The target is translation initiation factor IF-1 from Limisphaerales, a small protein that helps bacterial ribosomes begin translation.

Target sequence, possibly a single domain: MPGRGQWTVDAEVIACLAPGVYRARLANGHELVAFVRGRARMNAPAWQPGDHVQVVLSAYDLSSGQIVWNQESKAL

Starting binder, a 116-residue nanobody: QVQLQESGGGLVQPGGSLRLSCAASGDISSILQVGWYRQSPGKQRELVATIFLDGYTDHVYSVKGRFTISRENAKNAWYLQMNSLKPEDTGVYYCHALDRDIDNSWGQGTQVTVSS

In silico complex, binder last:
Amino acid sequence: MPGRGQWTVDAEVIACLAPGVYRARLANGHELVAFVRGRARMNAPAWQPGDHVQVVLSAYDLSSGQIVWNQESKAL
Amino acid sequence: QVQLQESGGGLVQPGGSLRLSCAASGDISSILQVGWYRQSPGKQRELVATIFLDGYTDHVYSVKGRFTISRENAKNAWYLQMNSLKPEDTGVYYCHALDRDIDNSWGQGTQVTVSS
Repeated sequence: MPGRGQWTVDAEVIACLAPGVYRARLANGHELVAFVRGRARMNAPAWQPGDHVQVVLSAYDLSSGQIVWNQESKAL
Repeated sequence: QVQLQESGGGLVQPGGSLRLSCAASGDISSILQVGWYRQSPGKQRELVATIFLDGYTDHVYSVKGRFTISRENAKNAWYLQMNSLKPEDTGVYYCHALDRDIDNSWGQGTQVTVSS
């Protein structure tokens, strides 16, 4: 739904820049900062280069996007 | 918060070179990414080049091989080396930083004019 200018895309993790913050690459080759919000970092997986994450993008800012994942299916 | 100040713009003939500088102050250790953007009259601001905290750089197709983004070893200044300049490179060039709080910071811009 393009009406709000936000959508979720797949991104490949390329490098870890800081805890919960990654350089990630979209299918079109665009690279951006993929991040976990501060409070959610405590429960987030530690993604590795080559992993894929779902990232929420905004038409207003394509330099970064928030990582989203299904916390209920993460038992470990 | 970071504050950014660009410098190095000017008037240059086609085929010439300029080096833009971006000096940062404030919470510099929080910066994840620096980018250069440009805006031509009547157009939207567009990305030119990006450098990430891990040193990875990327450049848009129209400037690849001519422009190079880089970071000073002391980590408080970034550069855009612009070679083989063309009239279509004319515009105001802005430095941009993204920090760990995902806040965007912009400089005031520096004018680059490539006279035909």

The target's site lies mostly on strands, where hydrophobic Leu17, Val21, Val33 and Phe35 accompany charged Arg23 and Glu31. It extends to Arg37, helical Arg41 and the loop from Tyr60 to Ser63. Both chains are numbered sequentially, without an antibody numbering scheme. All structures and binding effects here are computed rather than measured. Each trial makes one substitution in the best design so far and is compared with that design.

Problem: Does changing the binder's aspartate 54 to histidine enhance predicted affinity?

Solution: No, it diminishes it. Asp54, in CDR2, packs against the target's Leu17 and Arg23 and forms a salt bridge with the arginine. The histidine variant cannot be placed reliably, plausibly because it lacks that negative charge.

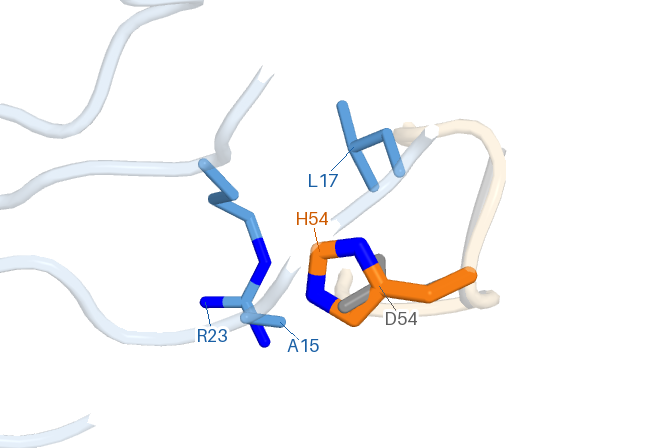
Aspartate 54 to histidine on the earlier pose near Leu17 and Arg23, with the old side chain gray, the new one orange and target residues blue. Throughout, dashed lines are the polar contacts of just the one model drawn; the text counts only contacts that most of the models share.

Problem: Is the binder with asparagine 104 changed to glycine predicted to be stronger, weaker or unchanged?

Solution: Weaker. Asn104, in CDR3, hydrogen-bonds to the target's Asp61. With glycine the binding position becomes uncertain, perhaps through loss of that bond or a floppier loop.

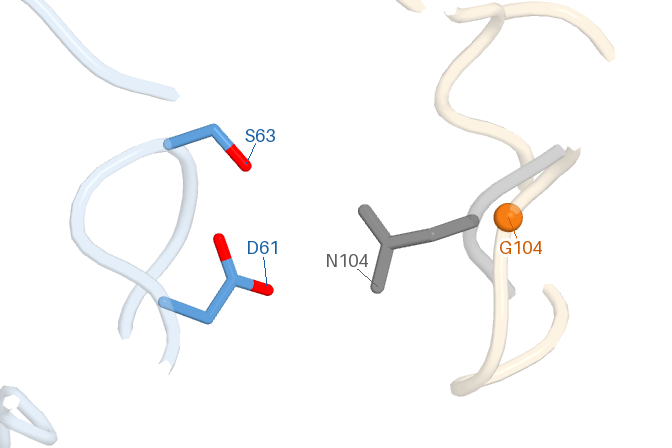
Asparagine 104 to glycine on the earlier pose, near the target's Asp61 and Ser63.

Problem: Is tyrosine 56 to glutamate a favorable substitution?

Solution: No, it is predicted to be unfavorable. The binder's Tyr56, in CDR2, rests against the target's Arg23 and Glu31 and hydrogen-bonds to the latter. The variant has no dependable pose, possibly because the two glutamates repel each other.

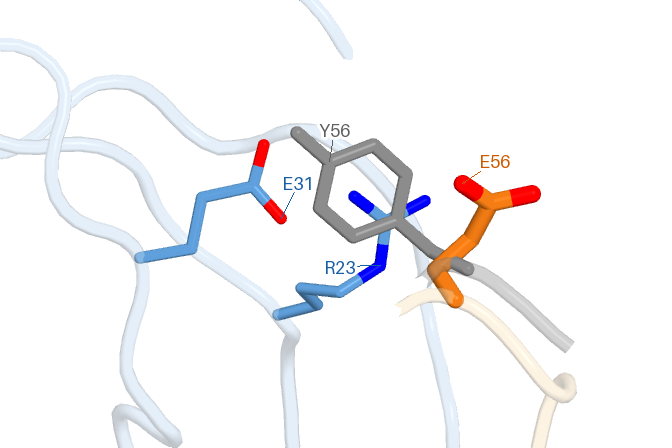
Tyrosine 56 to glutamate, with the target's Arg23 and Glu31.

Problem: Does aspartate 58 to asparagine affect how the binder binds?

Solution: It seems to: predicted binding improves, and the substitution is kept. Neither residue at this CDR2 position touches the target consistently at this stage, so contacts do not explain the gain. Removing a negative charge may help.

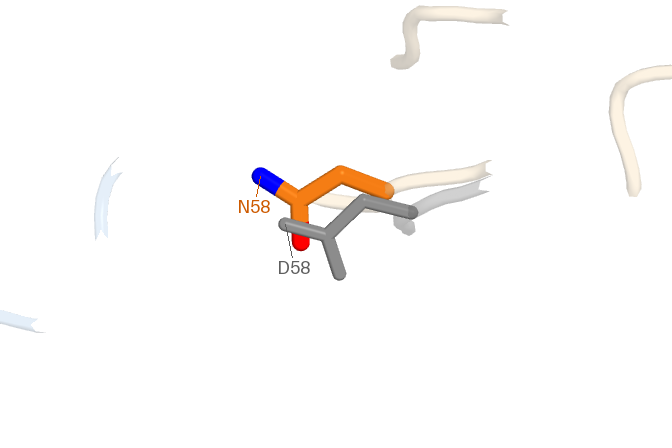
Aspartate 58 to asparagine, with no target residue close enough to draw.

Problem: Which way does predicted binding move with arginine 100 to leucine?

Solution: Upward, and Leu100 is carried forward. This CDR3 position makes a backbone hydrogen bond to the target's Arg41 both before and after. The benefit may come from removing a positive charge near that arginine.

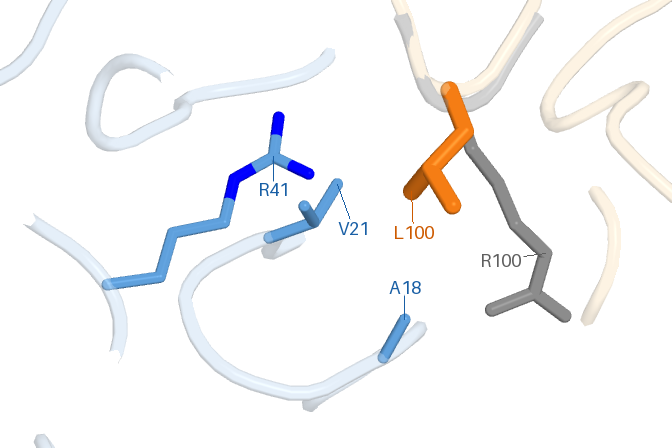
Arginine 100 to leucine, with the target's Ala18, Val21 and Arg41.

Problem: Does isoleucine 102 to methionine make the binder stick better?

Solution: No, predicted binding worsens. Ile102, in CDR3, leans on the target's Phe35, while methionine reaches Val33 as well. Extra reach does not pay off, perhaps because a flexible chain fits less snugly than branched isoleucine.

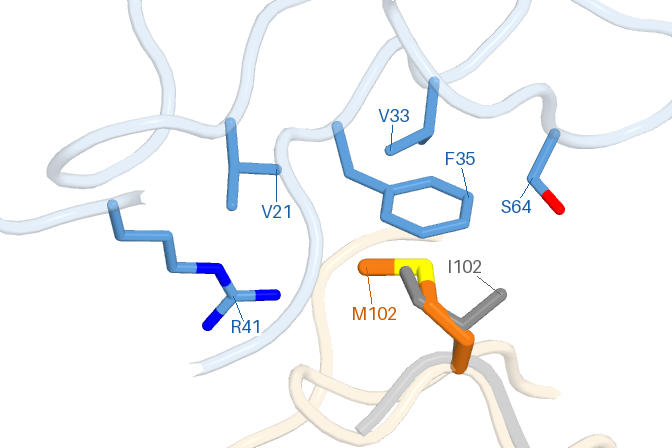
Isoleucine 102 to methionine, with target residues including Val33 and Phe35.

Problem: Does the phenylalanine 52 to aspartate variant show enhanced affinity?

Solution: No, predicted affinity is greatly diminished. Phe52, in CDR2, lies across the target's Arg23, Glu31, Leu32 and Val33. Aspartate leaves no convincing complex, probably because a small charged group cannot replace the ring's broad nonpolar surface.

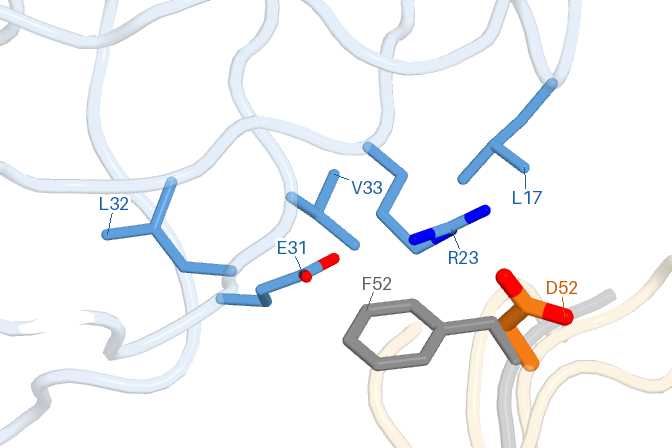
Phenylalanine 52 to aspartate on the earlier pose, near the target's Arg23, Glu31, Leu32 and Val33.

Problem: Where does leucine 53 to arginine belong: stronger binder, weaker binder or no change?

Solution: Essentially no change is predicted, and leucine stays. This CDR2 residue trades packing against the target's Leu17 for a hydrogen bond to its backbone, apparently an even exchange.

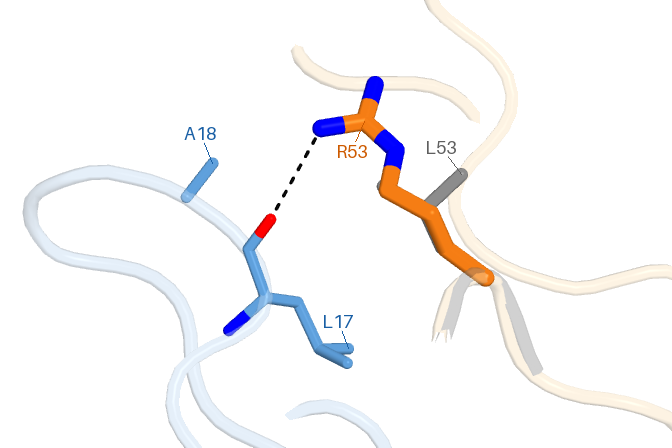
Leucine 53 to arginine, with the target's Leu17 and Ala18.

Problem: Is tyrosine 56 to asparagine favorable for binding?

Solution: Yes, it is predicted to be favorable, and it joins the best design so far. Asn56 still touches the target's Arg23 but gives up tyrosine's contacts with Glu31. Elsewhere, the binder's Leu32 leaves the target's Val33, and its Asn104 loses the bond to Asp61. In return, the binder's Gln33, in CDR1, packs against Val33 and hydrogen-bonds to the target's Ser63, including its backbone. A smaller residue may let the binder settle differently, provided it lacks glutamate's charge.

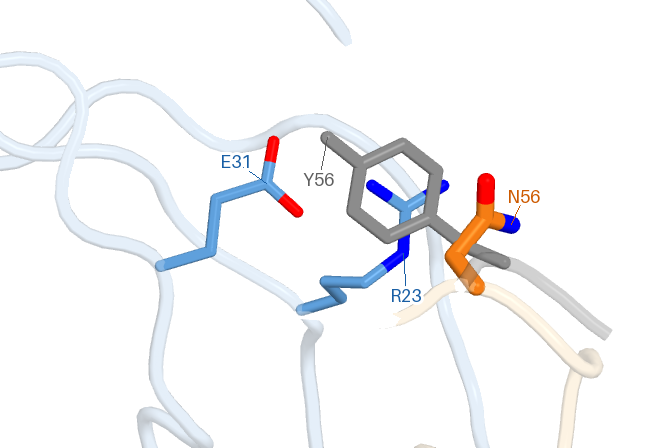
Tyrosine 56 to asparagine, with the target's Arg23 and Glu31.

Problem: Does isoleucine 102 to valine affect binding?

Solution: It seems to: predicted binding weakens sharply. The binder's Ile102 now touches both Phe35 and Arg37 of the target. Valine, one carbon smaller, keeps only Phe35, suggesting that it is too short to span this patch.

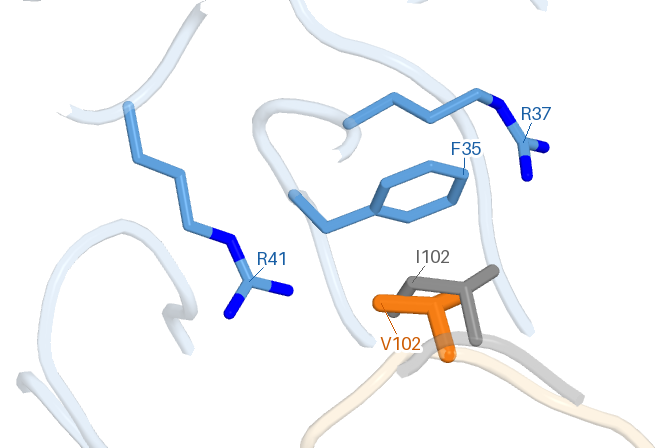
Isoleucine 102 to valine, with the target's Phe35, Arg37 and Arg41.

Problem: In which direction does isoleucine 102 to tryptophan move predicted binding?

Solution: Steeply downward. Isoleucine's fit against the target's Phe35 and Arg37 gives way to an uncertain pose. The double ring is probably too bulky, and with methionine and valine it suggests that shape matters here beyond hydrophobicity.

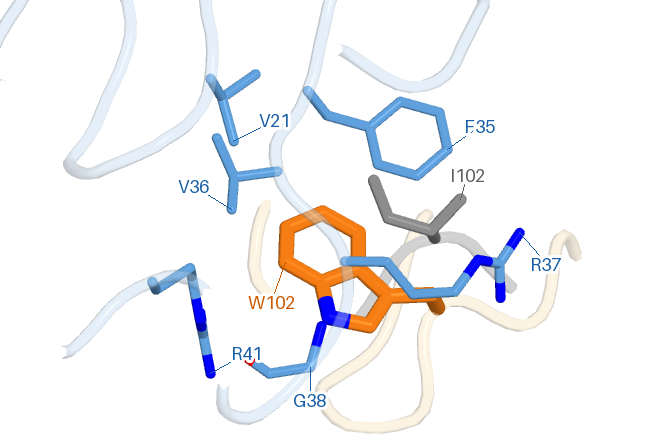
Isoleucine 102 to tryptophan, with target residues including Phe35, Arg37 and Arg41.

Problem: Would the binder hold on better with phenylalanine 52 changed to leucine?

Solution: No, predicted binding is much worse, and no reliable arrangement emerges. Leucine is hydrophobic too, but it apparently cannot match the flat ring's coverage of the target's Arg23 and its strand from Glu31 to Val33.

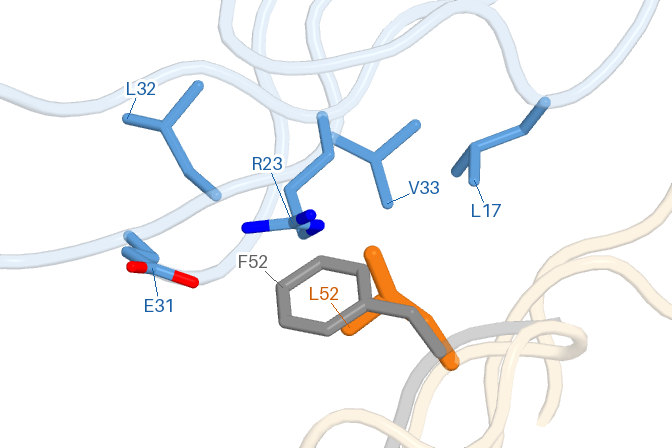
Phenylalanine 52 to leucine, with the target's Arg23, Glu31, Leu32 and Val33.

Problem: Does leucine 53 to asparagine enhance affinity over the best design so far?

Solution: No, predicted affinity falls. Leucine now only grazes the target's Leu17, whereas asparagine packs against it. The binder also gains contacts from its Leu32, Asn58 and Leu98 to the target's Val33, Glu31 and Ser64, respectively. However, its Gln33 loses the hydrogen bonds to Ser63, and its framework Tyr37 loses one to the target's Asp61. Those distant losses may outweigh the gains.

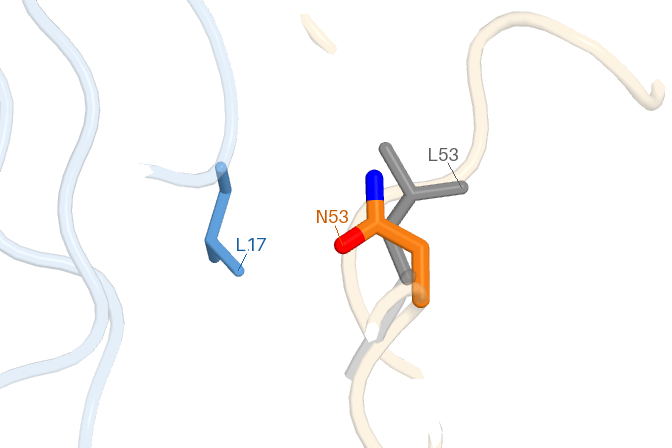
Leucine 53 to asparagine, with the target's Leu17.

Problem: Does aspartate 101 to glycine give a stronger binder, a weaker one or no change?

Solution: Predicted binding is about unchanged, and aspartate is retained. Asp101, in CDR3, only brushes the target's Arg37, and glycine makes no lasting contact, so there seems little to lose.

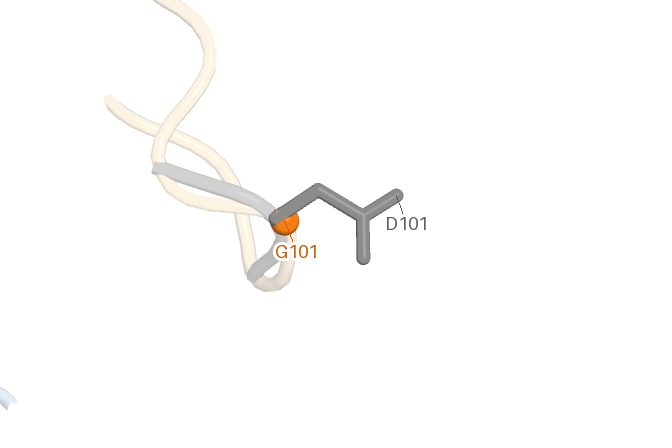
Aspartate 101 to glycine, with no target residue close enough to draw.

Problem: Is phenylalanine 52 to glutamate a favorable substitution?

Solution: No, it is predicted to be highly unfavorable, with no well-defined complex. Glutamate might in principle pair with the target's Arg23, but it removes the ring's packing and brings a like charge toward Glu31, which probably costs more.

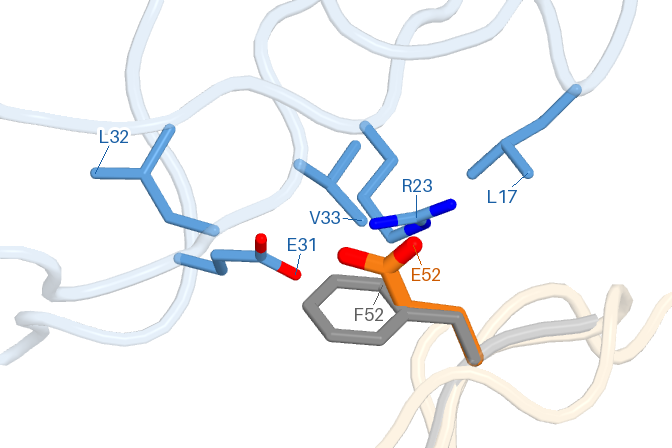
Phenylalanine 52 to glutamate on the earlier pose, near the target's Arg23, Glu31, Leu32 and Val33.

Problem: Does aspartate 54 to asparagine alter binding?

Solution: It seems to: predicted binding weakens greatly, and the binder's placement becomes doubtful. Asparagine is nearly aspartate's size but cannot form the salt bridge with the target's Arg23, which points to charge as the requirement.

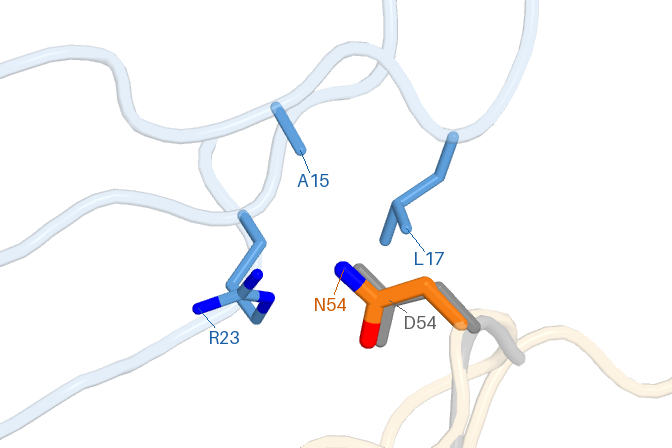
Aspartate 54 to asparagine on the earlier pose, near the target's Leu17 and Arg23.

Problem: Which way does predicted binding go with asparagine 58 to tyrosine?

Solution: Far downward. By now the binder's Asn58 hydrogen-bonds to the target's His30 and the backbone of Glu31, and packs against Glu31. Tyrosine rests on Gly29, His30 and Glu31 without those bonds. The binder's Gln33 and Tyr37 also lose their bonds to the target's Ser63 and Asp61, respectively, suggesting that the larger ring displaces the interface.

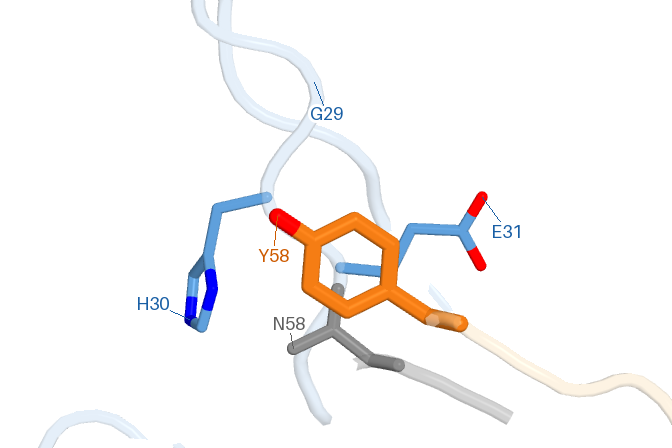
Asparagine 58 to tyrosine, with the target's Gly29, His30 and Glu31.

Problem: Does aspartate 54 to phenylalanine help the binder stick?

Solution: No, predicted binding is far worse, with no trustworthy pose. A ring might seem to suit the target's Leu17, but like histidine and asparagine it offers Arg23 no negative partner, the likely cause.

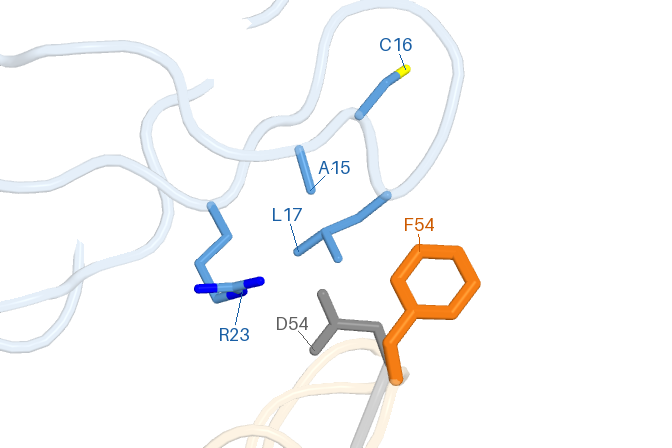
Aspartate 54 to phenylalanine on the earlier pose, near the target's Leu17 and Arg23.

The best design overall combines aspartate 58 to asparagine, arginine 100 to leucine and tyrosine 56 to asparagine. It is predicted to bind far better than the starting nanobody, with a confidently modelled interface.

Final sequence: QVQLQESGGGLVQPGGSLRLSCAASGDISSILQVGWYRQSPGKQRELVATIFLDGNTNHVYSVKGRFTISRENAKNAWYLQMNSLKPEDTGVYYCHALDLDIDNSWGQGTQVTVSS

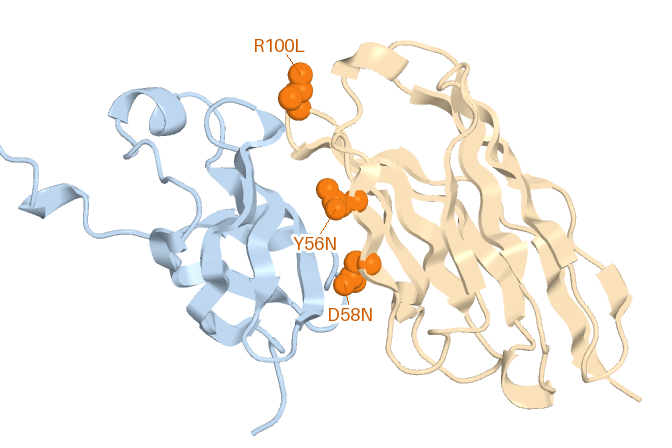
The whole final complex, with the target pale blue, the binder pale orange and side chains that differ from the start as orange spheres.

The predictions favor three anchors on the binder: phenylalanine's flat ring at 52 over the target's Arg23 and Glu31 to Val33, aspartate's negative charge at 54 against Arg23, and isoleucine at 102 against Phe35 and Arg37. Every replacement tried at these positions lowers predicted binding.

Around them, the predictions favor small, neutral, polar asparagines at binder positions 56 and 58, and leucine over arginine at 100, near the target's Arg41. They also appear to reward hydrogen bonds from the binder's Gln33 and Tyr37 to the target loop bearing Asp61 and Ser63. Binder position 101 tolerates glycine, and 53 accepts arginine but not asparagine. The choices to avoid, by these predictions, are acidic residues at 52, 56 or 58, bulky rings at 58 or 102, and loss of the charge at 54. Glycine at 104 is also disfavored, at least in the starting design.